A binder for this site had to satisfy two kinds of chemistry at once: exposed aromatic and aliphatic side chains, which favor burial, and nearby lysines, arginines and asparagines, which need polar partners if their water is displaced. The target was an Acinetobacter toxin of the ToxN/AbiQ family, from a type III toxin-antitoxin system.

Target sequence: MSKPLRFYTIKDDFINKMKSLDFKIQNNYGGTRPYVGVLMVINGLNYYAPLSSYKPKQDKINNITVFKLHEKGNPNNKLGVIHINNMFPVIEDQLIEITIDVTDKYGRLLQNQYEFILHYQEEIQAQALQLYNLVNKNKNSFIARLSCDFKLLESALYD

Starting binder, a 92-residue minibinder: NEDDFSMFVFQSLMERFLPLLSPAEQREIMRQVTRILNDDDDFFEEGDSDDSSRDSDSLHDAMRLAQRFMNEVGDSDEIRQLKRQLRELMQQ

Backbone model:
Amino acid sequence: MSKPLRFYTIKDDFINKMKSLDFKIQNNYGGTRPYVGVLMVINGLNYYAPLSSYKPKQDKINNITVFKLHEKGNPNNKLGVIHINNMFPVIEDQLIEITIDVTDKYGRLLQNQYEFILHYQEEIQAQALQLYNLVNKNKNSFIARLSCDFKLLESALYD
Amino acid sequence: NEDDFSMFVFQSLMERFLPLLSPAEQREIMRQVTRILNDDDDFFEEGDSDDSSRDSDSLHDAMRLAQRFMNEVGDSDEIRQLKRQLRELMQQ
Repeated sequence: MSKPLRFYTIKDDFINKMKSLDFKIQNNYGGTRPYVGVLMVINGLNYYAPLSSYKPKQDKINNITVFKLHEKGNPNNKLGVIHINNMFPVIEDQLIEITIDVTDKYGRLLQNQYEFILHYQEEIQAQALQLYNLVNKNKNSFIARLSCDFKLLESALYD
Repeated sequence: NEDDFSMFVFQSLMERFLPLLSPAEQREIMRQVTRILNDDDDFFEEGDSDDSSRDSDSLHDAMRLAQRFMNEVGDSDEIRQLKRQLRELMQQ
């Protein structure tokens, strides 16, 4: 089994830089948004994807762009999504690992998401790699146009 | 199932429609579709104030947007076919 997935926040200045390159980088909410990683490693760069809580609008998004989360053992209790298509590489010094605080309502949500994510870690990581390859194979496809520009963002970090 | 099919069909329609637009139009429709489908509201949304609305799903909103763009382009055989197929998808 590869290293367990973990939750992080990302420094706001880094996110603002990446958004200036690619509008598909999602809102960071002043450094409070959680991300999950490491989804994959590409040429020494580690990939992370943003998390969201459940919204009913997510129900009809049924393709490779998201990984849907529910309570482990209870698929009717929907917990949100990992936005795989909005994954991107992050330099390690820009990450702050989240300590989950279950005394807080949001912390209890994160704990439930984490338990599901650990159980399905291999599937999540496989989907991330599959999406990476699909986007790079046909950058004009609908899925690629919804996804971050992986090669552009990678090149910005190598410089 | 029905929800998986709808997204797949919409995806296919967009793959056929986008090349019929100018590059500028392609960028604008995708900017708006991305906002709708990625649901970039708030990763943490307080409370369950109003979650009973059927018209609030992201796929339906994205289809309505695509329909508006299709109504504004020329009237070729392919555009007429795409309009019909999208209308049928939205009626489900």

All structures and outcomes were computed, with each substitution's effect inferred from a predicted interface rather than measured.

At the start, the binder's first two helices surrounded target Phe142, with the second also reaching target Phe23, Arg145 and Leu146. A long acidic loop then ran past target Tyr29, Arg33 and Tyr106, leading into a third helix near target Lys57 and Lys60.

The E45K/S58R mutant's affinity was estimated to be far lower than that of the starting design. In the binder, loop residue Glu45 had grazed target Ser53, and Ser58 of the third helix had rested against target Lys57. Neither new residue could be placed with confidence. Adding positive charge near a lysine-rich surface may have caused repulsion, but the two effects could not be separated.

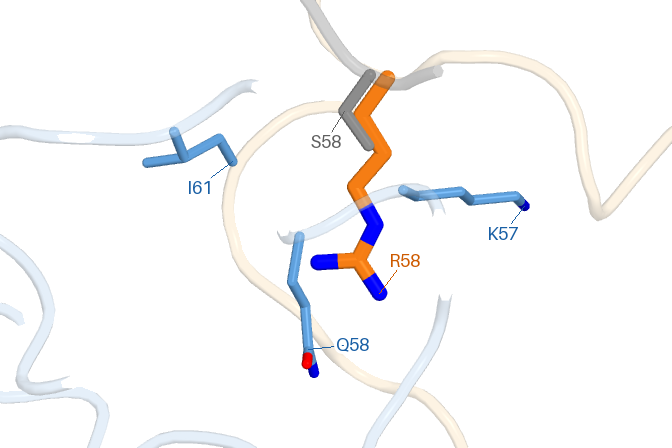
S58R near target Lys57, Gln58 and Ile61, with the old side chain in gray, the new one in orange and target residues in blue. Each close-up shows one of several predicted models, with close polar atoms joined by dashes; the text counts only contacts that most of the models share.

With D40Q and S56Y in place, the target was predicted to be engaged worse than by the starting design. Binder loop residue Asp40 had formed a salt bridge with target Arg33. Neutral Gln40 lost it, while staying against target Gln26 and hydrogen bonding through its backbone to target Tyr29. Binder Tyr56, like the serine before it, only brushed the target. The lost charge pair was a plausible, unisolated cause.

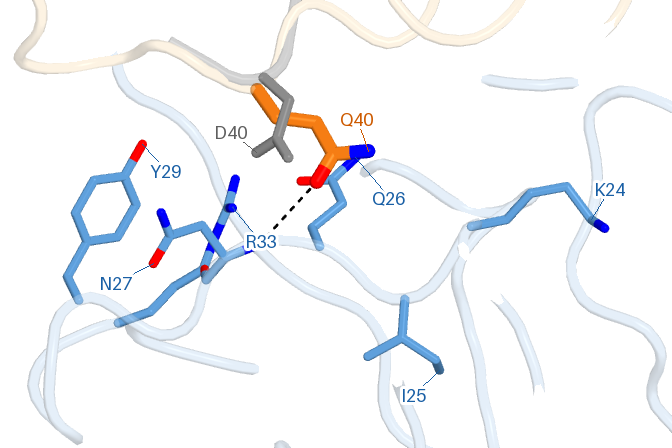
D40Q among target Gln26, Tyr29 and Arg33.

Q26H, compared with the starting design, was predicted to reduce affinity sharply. Gln26, in the binder's second helix, had hydrogen bonded to target Arg145. Histidine kept such a bond and added packing, so the contacts did not explain the loss. A rigid ring may have suited the arginine less well than a flexible amide.

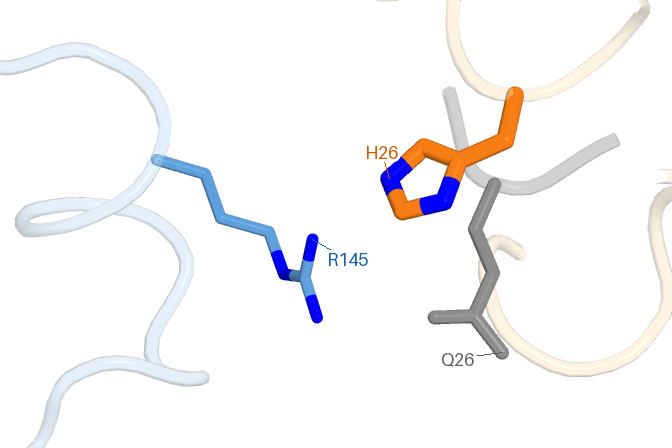
Q26H beside target Arg145.

The modelled interaction of the D41N mutant kept about the strength of the starting design. This binder loop position hydrogen bonded to target Tyr29 through its backbone before and after, which probably made the side chain's charge dispensable. The substitution was not retained.

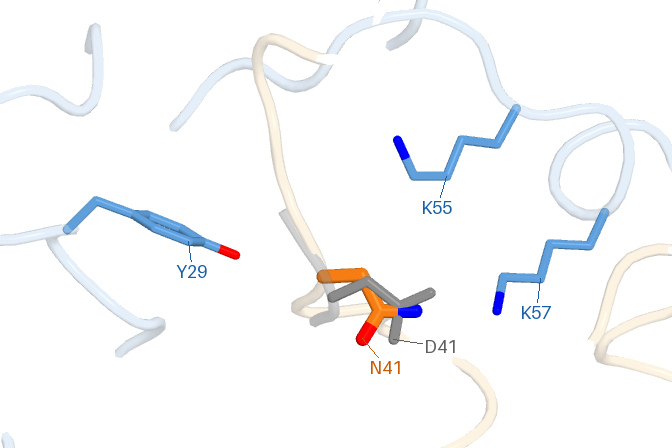
D41N near target Tyr29, Lys55 and Lys57.

The F5Y mutant was predicted to bind better than the starting design and became the best design so far. Neither ring at this position in the binder's first helix made steady contact with the target. Elsewhere, binder Thr34 gained packing on target Lys24, and binder Ser58 formed a backbone-to-backbone hydrogen bond with target Lys57. Any benefit of the added hydroxyl seemed indirect.

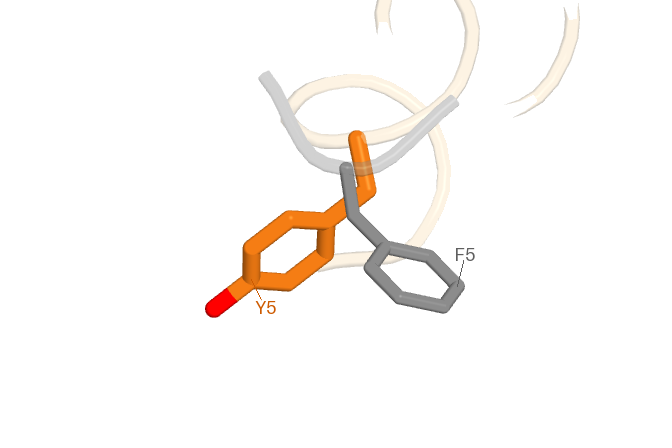
F5Y, with no target residue close enough to be drawn.

Mutant E45Y/S58D behaved in the prediction as a severely compromised binder relative to the best design so far. Binder Glu45, which now lay against target Lys55, gave way to a tyrosine whose backbone bonded to target Ser53. Binder Asp58 touched target Lys57 but lacked the serine's backbone hydrogen bond. Both mutants at this pair of positions had removed Glu45 and Ser58, so either residue might have mattered, and added positive charge could not explain both results.

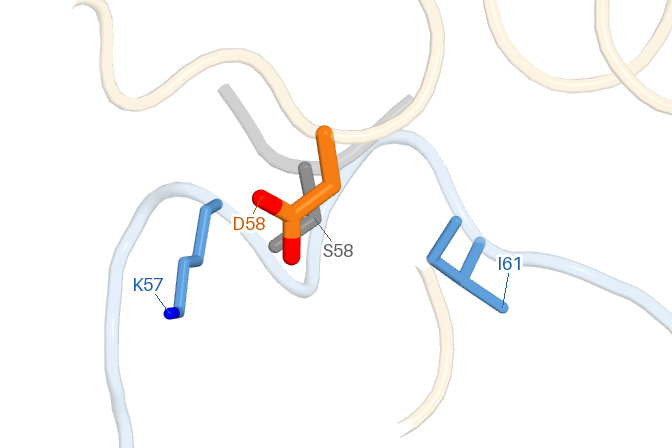
S58D beside target Lys57 and Ile61.

The F8E/E15D mutant's affinity was estimated to be higher than that of the best design so far, and both substitutions were carried forward with F5Y. In the binder's first helix, Phe8 had come to lie against target Asn63, whereas Glu8 made no steady contact. The shorter Asp15 gave up packing on target Ser141 and Phe142 but kept the hydrogen bond to the Phe142 backbone, and binder Leu18 gained packing on that residue. The helix may have settled better around the ring, though neither substitution could be credited alone.

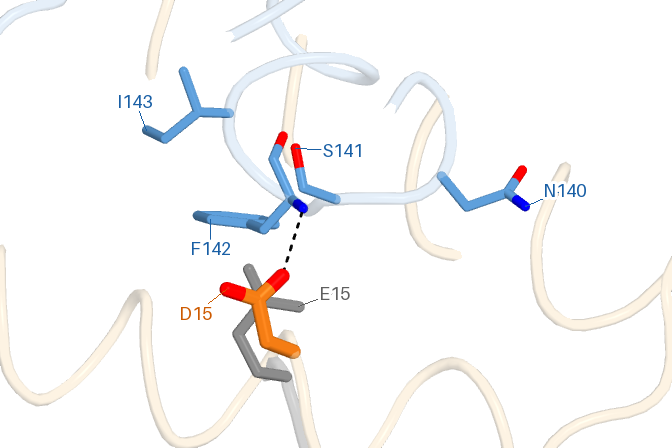
E15D near target Ser141, Phe142 and Ile143.

With M14A and F44D in place, predicted engagement was far worse than for the best design so far. Ala14, in the binder's first helix, still touched target Phe142, though with a much smaller side chain. In the binder's loop, Phe44 had packed against target Thr32 and Tyr106, while Asp44 held no steady contact. A salt bridge from binder Glu46 to target Lys105 also disappeared. Lost hydrophobic surface at either position could have been responsible.

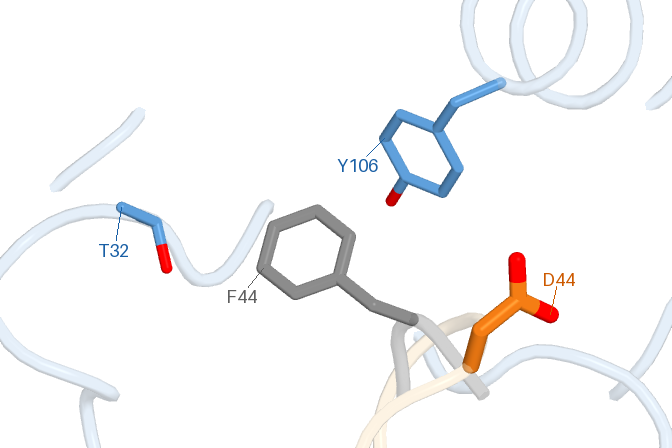
F44D near target Thr32 and Tyr106.

M7L with T34S was predicted to reduce affinity compared with the best design so far. Met7, in the binder's first helix, had lain against target Asn63, and leucine reached target Ile61 and Asn62 as well. In the second helix, Thr34 had packed on target Phe23 and Lys24, which serine, lacking the methyl group, only skimmed. This mutant alone could not apportion the loss.

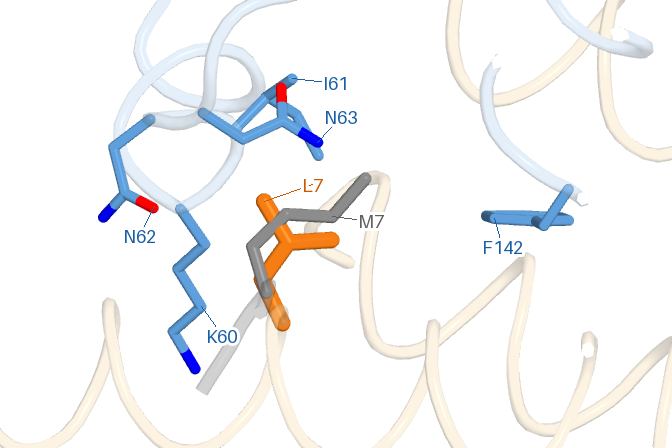
M7L near target Ile61, Asn62 and Asn63.

The computed interaction of the F43R mutant roughly matched that of the best design so far, which stayed unchanged. This was surprising, because binder loop residue Phe43 had nestled among target Tyr29, Arg33, Pro34, Ser52 and Tyr106, and arginine made no steady contact. The loop may have compensated, since binder Asp39 gained a salt bridge to target Lys57 and binder Asp40 bonded to the backbone of target Asn27. A well-surrounded residue was thus not necessarily an essential one.

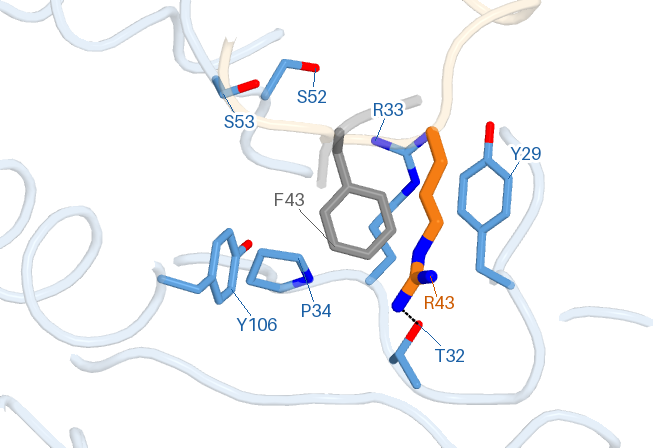
F43R among target Tyr29, Arg33, Pro34, Ser52 and Tyr106.

The L37Y mutant was expected to bind worse than the best design so far. Leu37, in the binder's second helix, had packed against target Phe142 and Leu146. Tyrosine kept the Leu146 contact but left Phe142, reaching target Ile61 and hydrogen bonding to target Asn63 and Thr65. Neighboring binder Asn38 lost its bonds to target Gln26, Asn85 and Leu146. The larger, more polar side chain apparently disrupted more than it added.

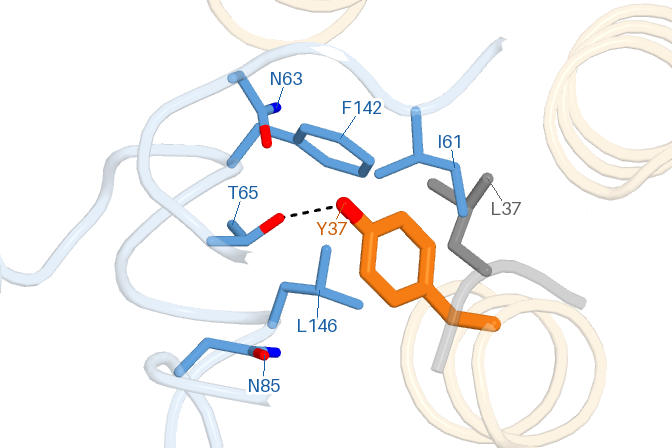
L37Y among target Ile61, Asn63, Thr65, Phe142 and Leu146.

Mutant M7L, on its own, was modelled as a much weaker binder than the best design so far. Leucine kept the contact with target Asn63 and added target Ile61, so local contacts did not account for the drop. Its branched shape may have fitted less well than flexible methionine. Since the earlier double mutant had suffered less, T34S could not be assumed harmful.

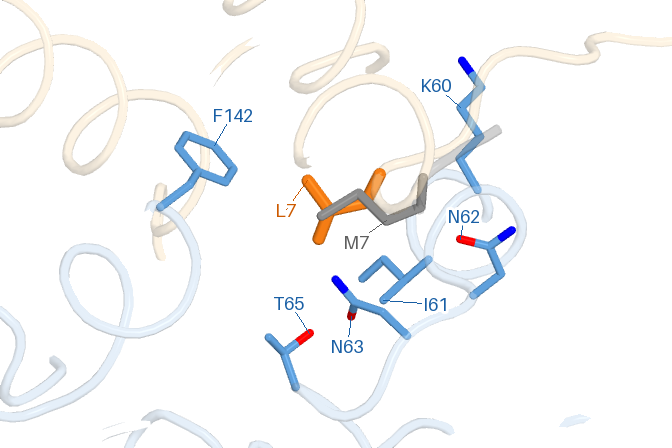
M7L beside target Ile61, Asn63 and Phe142.

The H60R mutant's affinity was estimated to be lower than that of the best design so far. Neither side chain at this position in the binder's third helix touched the target steadily, but the Ser58 backbone bond and Glu46 salt bridge made by the binder were lost. Positive charge near target Lys60 may have been unfavorable.

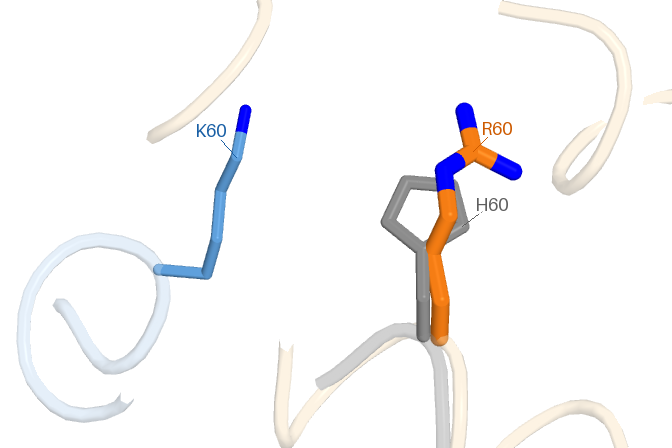
H60R near target Lys60.

With M90R in place, the target was predicted to be engaged about as well as by the best design so far, and the substitution was not kept. This position in the binder's fourth helix lay away from the target, probably explaining the tolerance. The binder's Glu46 salt bridge vanished here too, suggesting that it mattered little.

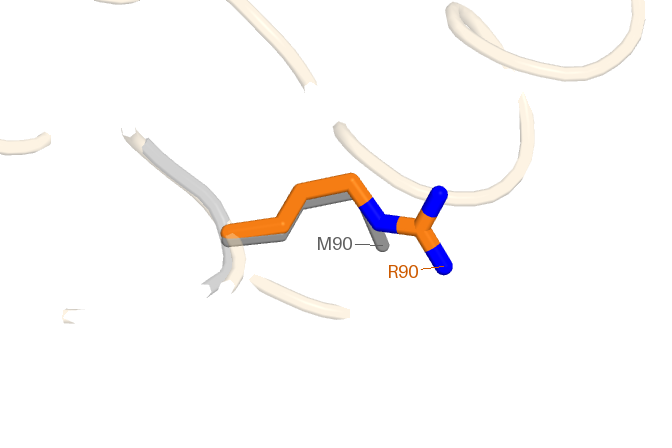
M90R, with no target residue near enough to be shown.

Q11R was predicted to reduce affinity greatly compared with the best design so far. Gln11, in the binder's first helix, had hydrogen bonded to target Asn63 while packing against target Phe142 and Ile143. Arginine retained only the Phe142 contact. The neutral amide seemed well suited to this boundary between polar and nonpolar surface, where a longer, charged group was harder to accommodate.

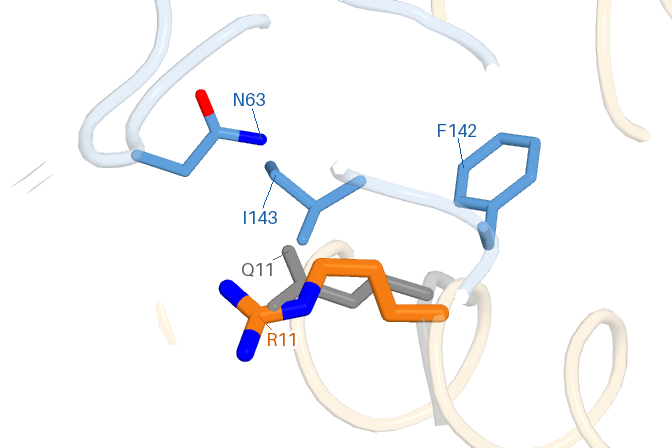
Q11R among target Asn63, Phe142 and Ile143.

The modelled interaction of the M7Y mutant lost much strength against the best design so far. Binder Tyr7 lay against target Asn63, as methionine had, and also hydrogen bonded to it, but binder Gln11 lost its own bond to that residue. The ring may have displaced a better partner. Like leucine, tyrosine suggested that this position needed a slender, flexible side chain.

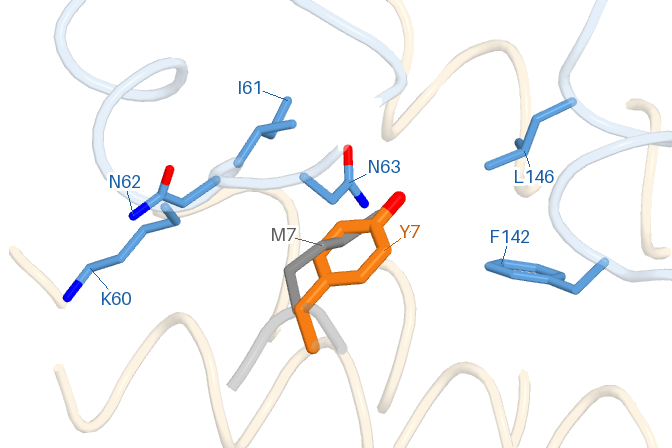
M7Y near target Ile61, Asn63 and Phe142.

The best design overall carried F5Y, F8E and E15D. It was predicted to bind far better than the starting design, with a confidently modelled interface.

Final binder: NEDDYSMEVFQSLMDRFLPLLSPAEQREIMRQVTRILNDDDDFFEEGDSDDSSRDSDSLHDAMRLAQRFMNEVGDSDEIRQLKRQLRELMQQ

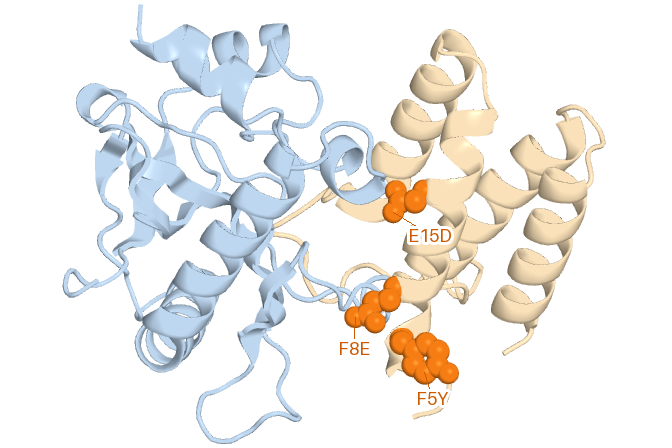
The final complex, with the target in pale blue, the binder in pale orange and side chains that differ from the start as orange spheres.

The predictions favored a hydrophobic cradle for target Phe142, supplied by binder Phe10, Met14, Leu18, Met30, Val33 and Leu37, although only Leu37 was tested alone. At its rim they favored flexible Met7 and neutral Gln11 against target Asn63, and Gln26 against target Arg145. They also favored Tyr5 and the Glu8/Asp15 pair, for reasons the contacts left unclear.

Along the binder's loop and third helix, the evidence came largely from paired substitutions and tentatively favored acidic Asp40 at target Arg33, aromatic Phe44 at target Tyr106, and retention of Glu45 and Ser58. Binder positions 41, 43 and 90 each tolerated the change tried. The predictions argued against branching or a ring at position 7, rings at 26 and 37, and arginine at 11 or 60, even where the replacement made new contacts.